A phenylalanine on a helix near the target's C-terminal end offered a broad aromatic surface to a binder. Leucine and isoleucine side chains extended this nonpolar patch, with a threonine in its midst and an aspartate toward either end. The target was a response regulator from Undibacterium, possibly a single domain of it, and the binder was an 81-residue minibinder. All structures and effects on binding were computed by a predictive model rather than measured.

Target sequence: MGNTSTWIAVVDDEEGIRRSLLRLLRSAGLEAHAFVSGKVFLGSLESRQPACVLLDLHMLDMSGFAVIAQLAQIAPELPVVILTGQEVSEKQRNADLAHALAVLQKPVDDQELFAAITSALIKKDKQPLYHSTNPVIAK

Starting binder sequence: SKKMKLEDLEEISPAFKKELEKHPDVAESETFKKAVKMVESGASDEELKEFLRKVQEKYGGVNNRLVLLVRFLFFLYRKNN

The predicted pose of the binder on its target:
Amino acid sequence: MGNTSTWIAVVDDEEGIRRSLLRLLRSAGLEAHAFVSGKVFLGSLESRQPACVLLDLHMLDMSGFAVIAQLAQIAPELPVVILTGQEVSEKQRNADLAHALAVLQKPVDDQELFAAITSALIKKDKQPLYHSTNPVIAK
Amino acid sequence: SKKMKLEDLEEISPAFKKELEKHPDVAESETFKKAVKMVESGASDEELKEFLRKVQEKYGGVNNRLVLLVRFLFFLYRKNN
């Protein structure tokens, strides 16, 4: 299991949402794996890390707020895209969700979701932003 | 499948336009330009999937921005056809 594998974690306690998001991501050619709870997801980080996490805020066991707070400590470079069914105030965004790359309102528009995921994966890649064609990284 | 110009897809998705503008090295690459030509010529889903597979094999882990933006381009095209 290589930590160089590019895949997306989907963390949501609703089966229908997990299936829908997995289908969408896979149809676009992205590898994705779903987790039924924040606790199961956090425990999985010891074996493999995703390139990006789609994280539901409103889970019955461990809330998404608790998950993102823990991720900020144990995996601060891991991009997090929050999915929420409730509006998030600017205060919550700037305090409780400051670590999140994006916060998207459910129902999530597919194009907005892919834009957030694309931005997250590019940020994780750490590619130089120069206008150079570095032969070492271009094959 | 319907022919669509890059500009049409950028208007449909301002987020895609913004991401592409952040990465002119990708926008100007031969590979991305070829992907755009495929979309503009109305390439089939099978052709797009095969091209993306080849791009992933060649550039995955080396130029992930290119792979990701080709994937986003093809996603937008397929969703609007």

The starting design served as the first reference, the best design so far, against which a variant was judged. Its sixth helix laid Leu68, Phe72 and Phe75 along the target's patch from Ile122 to Phe114. On either side, binder Asn64 hydrogen-bonded to target Asp125, and binder Lys79 formed a salt bridge with target Asp110.

Glu19Ser + Asn64Val in the binder greatly weakened predicted binding. Glu19, in the second helix, had hydrogen-bonded to target Ser119, as Asn64 had to target Asp125. Serine has a shorter reach and valine has no polar side-chain group, so both bonds may have been lost. The variant could not be placed reliably on the target, and neither swap could be blamed alone.

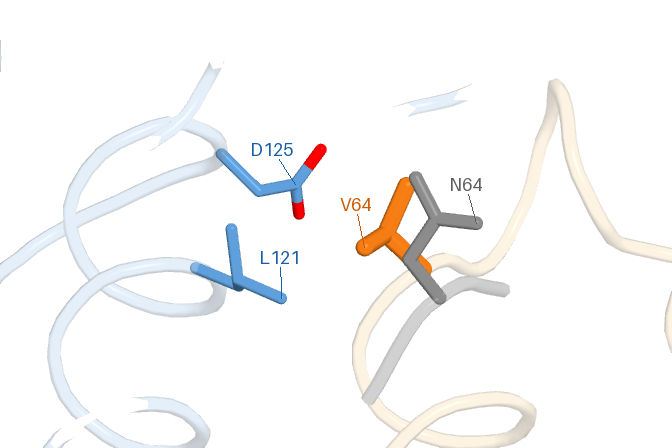
Asn64Val beside target Leu121 and Asp125, with the old side chain in gray, the new one in orange and target residues in blue. These views use one predicted model apiece and draw its polar contacts as dashes; the discussion ignores those that don't recur across predictions.

The Val62Lys + Tyr77Phe variant was predicted to bind about as well as the reference. Val62, in a loop, had only grazed target Gln127, and lysine found no lasting partner. Position 77, in the sixth helix, stayed out of steady contact with either ring. The swaps were not kept.

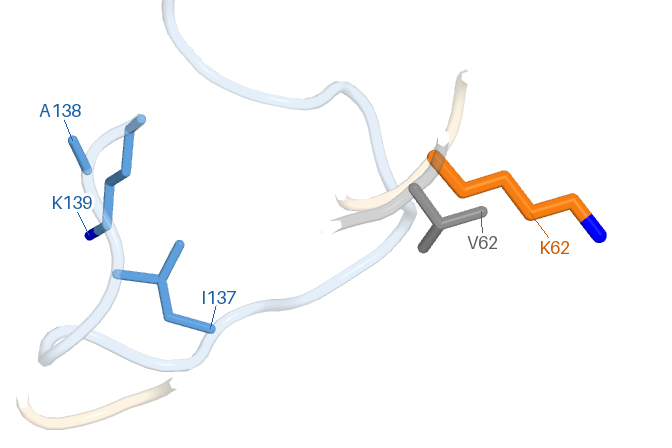
Val62Lys, with target Ile137, Ala138 and Lys139.

With Leu68Lys, the binder's modelled grip was far worse. Leucine had rested against target Leu121 and Ile122, and no dependable bound arrangement emerged with lysine. The likely cause was the cost of stripping water from a charged group to set it against nonpolar side chains.

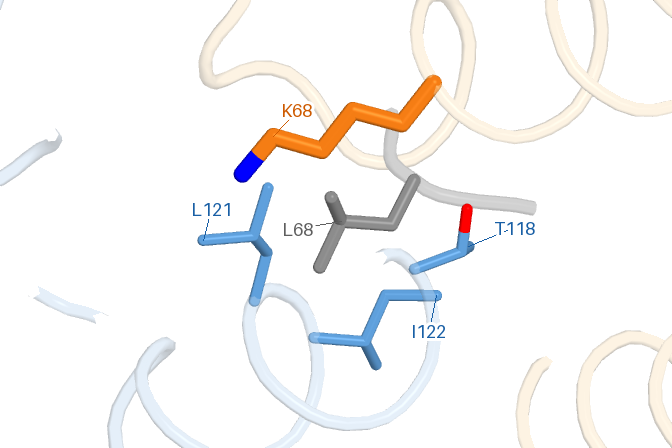
Leu68Lys, with target Thr118, Leu121 and Ile122.

What Asn63Val did to predicted binding was essentially nothing. This loop position went from brushing target Gln127 to brushing Thr6 and Asp125 as the binder shifted. Binder Asn64 lost its hold on target Asp125, but the backbone of binder Arg65 bonded there instead, and binder Leu66 met target Leu129. Gains and losses apparently balanced, and the reference stood.

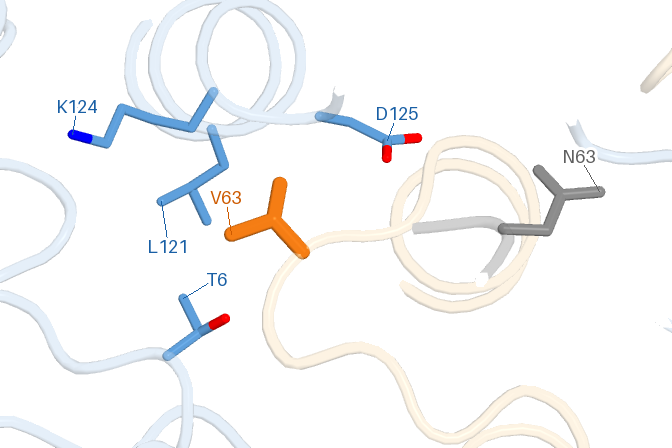
Asn63Val, with the old binder laid onto the new pose, near target Thr6, Leu121, Lys124 and Asp125.

Leu68His in the binder strengthened predicted binding. Histidine kept the leucine's contacts with target Leu121 and Ile122, while binder Arg71 lost a hydrogen bond to the backbone of target Ala28, so the contacts did not explain the gain. Unlike lysine, histidine is flat and usually uncharged, which may have suited a nonpolar patch with polar neighbours. This variant became the reference.

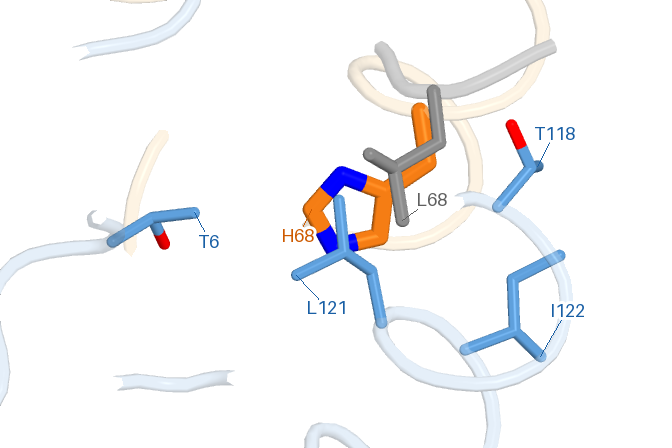
Leu68His, with target Thr6, Thr118, Leu121 and Ile122.

The Arg65Val + Phe72His variant bound the target better in the model. Both swaps lay in the sixth helix. Valine leaned on target Ile122 as arginine had. Histidine preserved the phenylalanine's contacts with target Phe114, Ala115 and Thr118 and added a hydrogen bond to Thr118. A ring that both covers a threonine and pairs with its hydroxyl offered a plausible explanation, although the swaps were not separated. Both were carried forward.

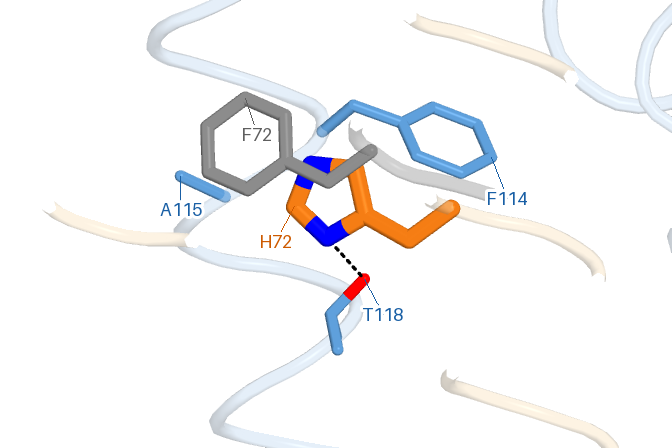
Phe72His, with target Phe114, Ala115 and Thr118.

With Leu69Tyr, the binder was expected to grip far less well. In the reference, this sixth-helix leucine sat against target Ile122, whereas the variant had no trustworthy placement. The larger, stiffer tyrosine may not have fitted the space, and leucine stayed.

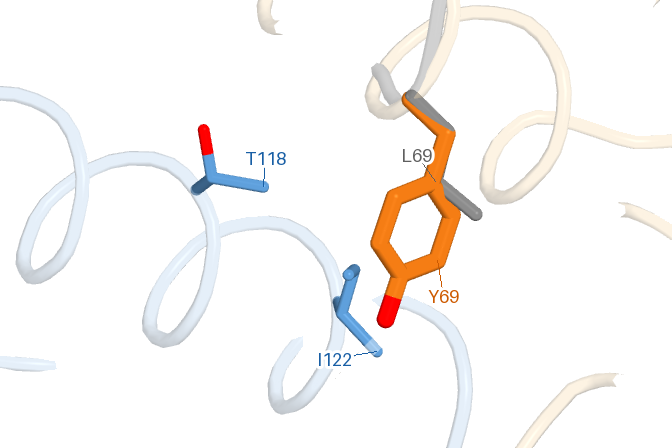
Leu69Tyr, with target Thr118 and Ile122.

The computed effect of Val62Asp + Val65Arg, relative to the reference, was negligible. The loop aspartate lightly touched target Asp125 and Gln127, and the restored arginine met target Ile122 just as valine had. Binder His23 also settled against Ile122, but binder Asn64 and His68 lost the hydrogen bonds that both had made to target Asp125 in the reference. Position 65 seemed to accept either side chain, and neither swap was adopted.

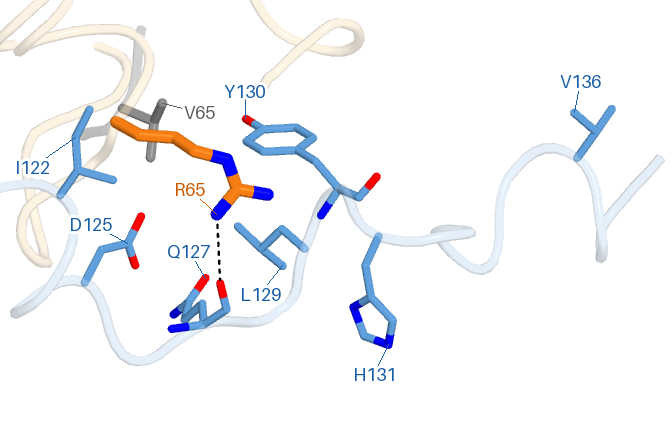
Val65Arg, with target residues including Ile122, Asp125, Gln127 and Leu129.

His23Asn + Asn64Arg strengthened modelled binding to the target. The loop residue His23 had only skimmed target Ile122, whereas asparagine hydrogen-bonded to target Lys126. At position 64, arginine replaced a neutral hydrogen bond to target Asp125 with a salt bridge and also bonded to the backbone of target Thr4. A long, positive side chain is a natural partner for aspartate, but either swap could have supplied the gain. The pair entered the reference.

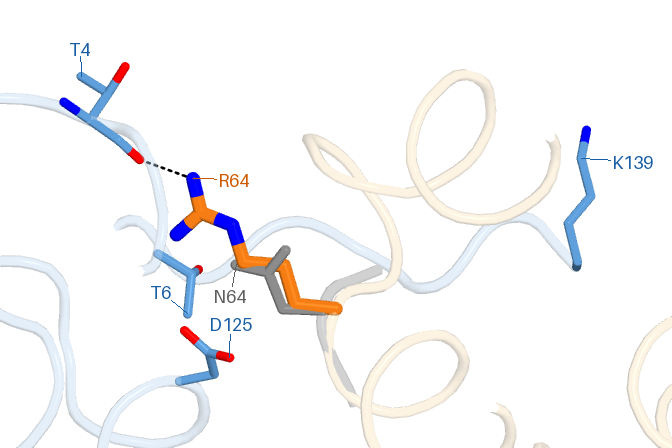
Asn64Arg, with target Thr4, Thr6, Asp125 and Lys139.

The Glu19Leu + Lys34Arg variant bound about equally well, by prediction. Glu19 by then lay against target Ile122, and leucine lay against Thr118 and Ser119 instead, apparently an even trade. Position 34, in the fourth helix, had no stable target contact before or after. The reference was unchanged.

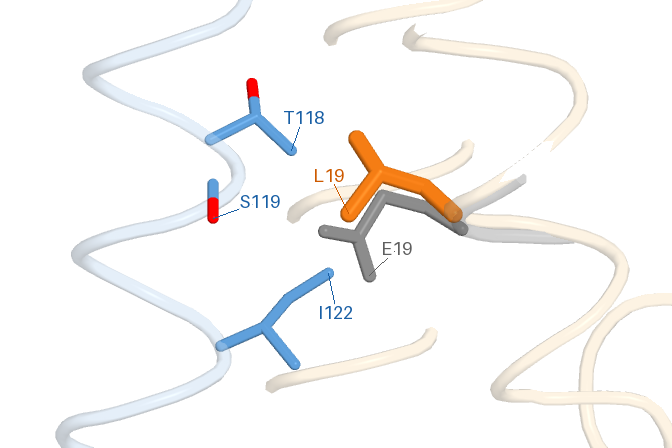
Glu19Leu, with target Thr118, Ser119 and Ile122.

With Lys3Pro + Asp8Glu, the predicted grip stayed about the same. Neither position, in the opening loop and first helix respectively, engaged the target in either form. Elsewhere, binder Lys79 gained packing against target Asp110, and binder Arg64 lost its bond to target Thr4. The variant was set aside.

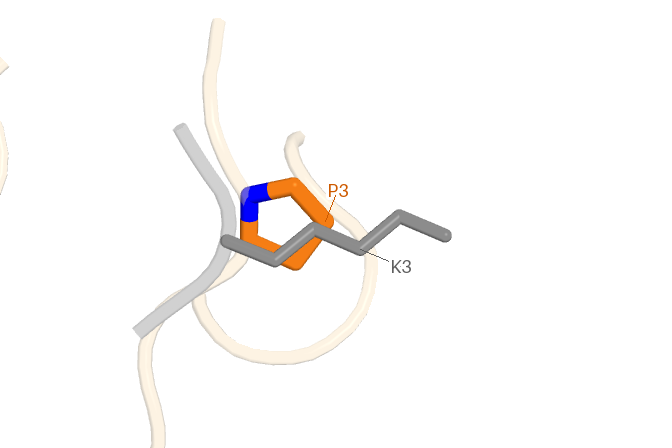
Lys3Pro, with no target residue near enough to be drawn.

What Ala15Tyr + Phe75Tyr did to predicted binding was reduce it sharply. Ala15, in the second helix, had just reached target Ala115, and Phe75 had nestled against target Asp110, Gln111 and Phe114. The model could not settle on a complex. Either the extra bulk at 15 or a buried hydroxyl at 75 could have been responsible, and both swaps were dropped.

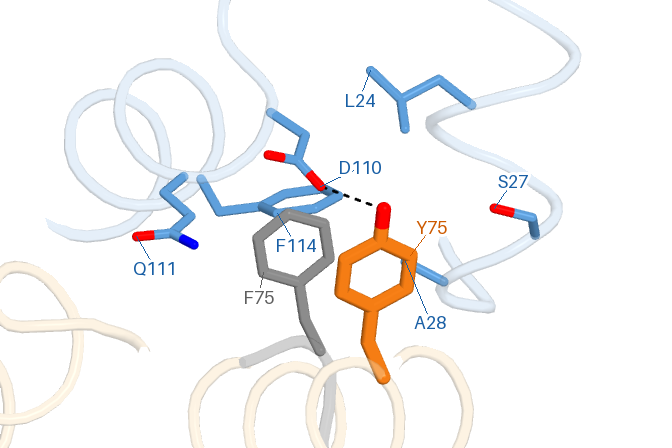
Phe75Tyr, with target residues including Leu24, Asp110, Gln111 and Phe114.

Val62Asn + Leu76Asp greatly weakened computed binding. Position 62 remained out of contact. In the sixth helix, Leu76 had packed against target Gln111, and aspartate hydrogen-bonded to it instead, while binder Gln56 and Arg64 lost their bonds to the backbone of target Gly29 and Thr4. Suspicion fell on the partly buried negative charge, although it was not tested alone. A new hydrogen bond need not repay the cost of taking a carboxylate out of water.

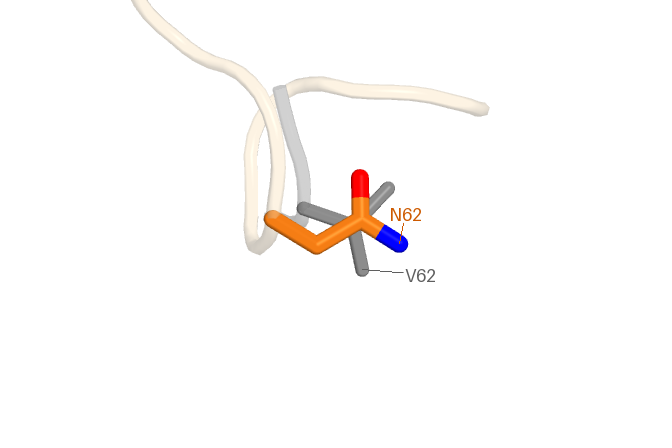
Val62Asn, with no target residue within drawing range.

The Arg78Glu variant was predicted to bind worse. From the sixth helix, arginine had hydrogen-bonded to the backbone of target Ser27, and glutamate found no steady partner. Binder Leu76 and Lys79 also lost contact with target Gln111, although Lys79 gained packing against Asp110. Glutamate cannot donate a hydrogen bond to a backbone carbonyl, which may account for the decline. Arginine was retained.

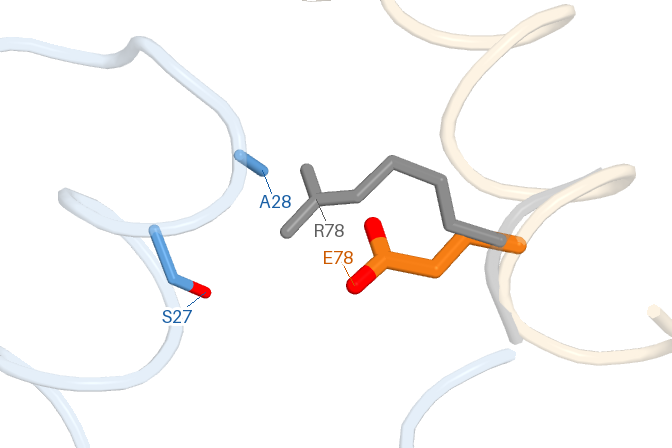
Arg78Glu, with target Ser27 and Ala28.

With Asn63Val, made this time in the current reference, the modelled grip was far worse. Asn63 had no regular target contact, yet the variant could not be positioned with any certainty, so the contacts gave no explanation. The same swap had been harmless in the starting design. Perhaps the intervening swaps, including those next door at 64 and 65, had left the loop less tolerant of a branched side chain.

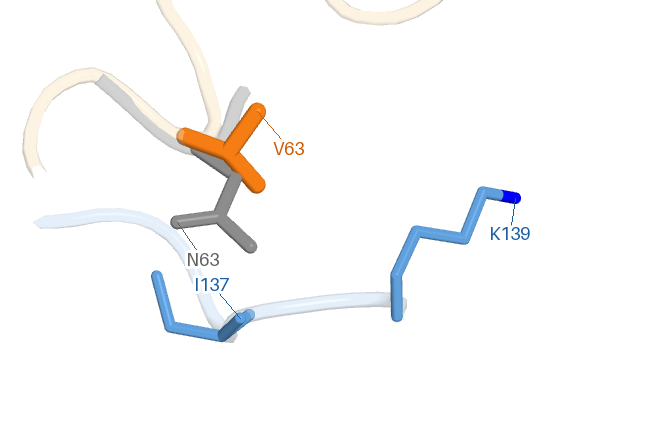
Asn63Val, with the variant laid onto the earlier design's pose, near target Ile137 and Lys139.

The effect of Val62Met on predicted binding was essentially nil. Neither side chain engaged the target from this loop, and binder Lys79 merely exchanged packing against target Gln111 for Asp110. A longer nonpolar side chain presumably added little where it had no surface to cover, and valine remained.

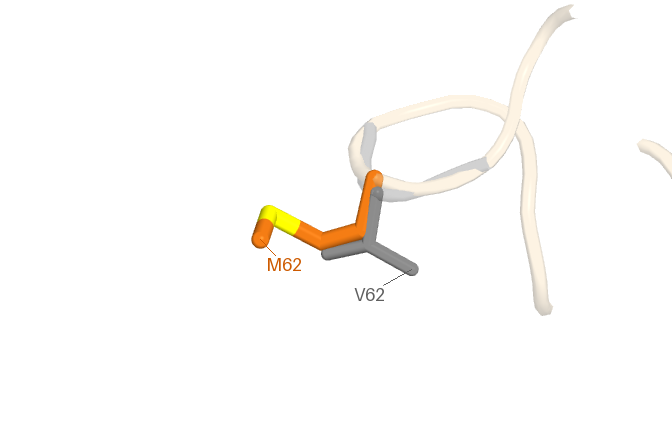
Val62Met, with no target residue close enough to show.

Lys3Pro + Glu19Leu + Lys22Glu strengthened predicted binding. Position 3 still made no lasting contact, Leu19 again traded target Ile122 for Thr118 and Ser119, and position 22, in the second helix, only brushed target Lys126 before and after. Binder Arg64 lost its bond to target Thr4. The first two swaps had each appeared in neutral variants, which hinted that reversing the charge near target Lys126 helped, but Lys22Glu was never isolated. All three were carried forward.

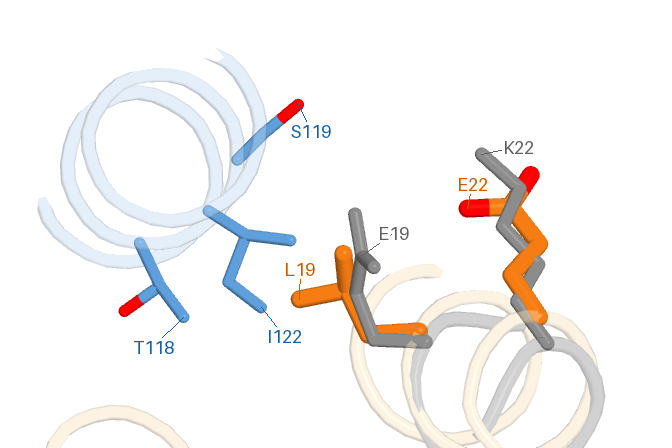
Glu19Leu and Lys22Glu, with target Thr118, Ser119 and Ile122.

The His68Leu + His72Phe variant, which restored two starting residues, bound far worse in the model. Leu68 still covered target Leu121 and Ile122 but lacked the histidine's contact with Thr6 and hydrogen bond to Asp125. Phe72 covered target Phe114, Ala115 and Thr118 but could not bond to the threonine. Contacts gained by binder Leu19, Arg71 and Phe75 did not compensate, and Leu19 lost target Ser119. The result suggested that the histidine pair's hydrogen bonds were worth more here than extra hydrophobicity.

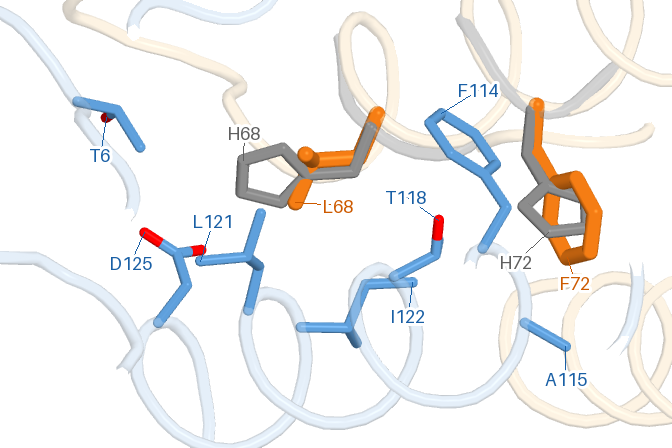
His68Leu and His72Phe, with target residues including Thr6, Phe114, Thr118, Leu121, Ile122 and Asp125.

The best design overall carried Lys3Pro + Glu19Leu + Lys22Glu + His23Asn + Asn64Arg + Arg65Val + Leu68His + Phe72His. It was predicted to bind far better than the starting design, and its interface was modelled with confidence.

Final binder sequence: SKPMKLEDLEEISPAFKKLLEENPDVAESETFKKAVKMVESGASDEELKEFLRKVQEKYGGVNRVLVHLVRHLFFLYRKNN

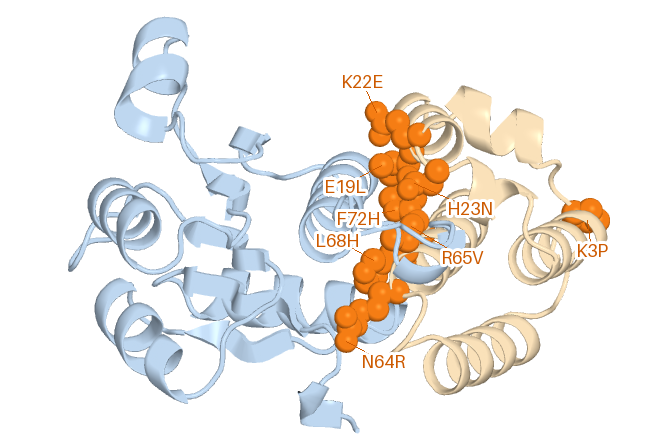
The whole final complex, with the target in pale blue, the binder in pale orange and the side chains that differ from the start as orange spheres.

Against this target, the predictions favored a helix that covered the nonpolar patch while pairing with the polar groups in and around it. At the center they preferred binder histidines at 68 and 72, which packed from target Phe114 to Ile122 and bonded to Asp125 and Thr118. Around these, the favored design had valine at 65, where arginine also served, leucines at 69 and 76, and phenylalanine at 75. Positive side chains at binder positions 64 and 79 faced target Asp125 and Asp110, and arginine was preferred to glutamate at 78. Leucine at 19, against target Thr118 and Ser119, and glutamate at 22 and asparagine at 23, near target Lys126, were favored only as parts of combinations.

The predictions disfavored lysine at binder position 68, tyrosine at 69 and, in the improved background, valine at 63. Paired swaps also cast suspicion on serine at 19, valine at 64, tyrosine at 15 or 75, and aspartate at 76, while no variant altered at position 62 brought a predicted gain.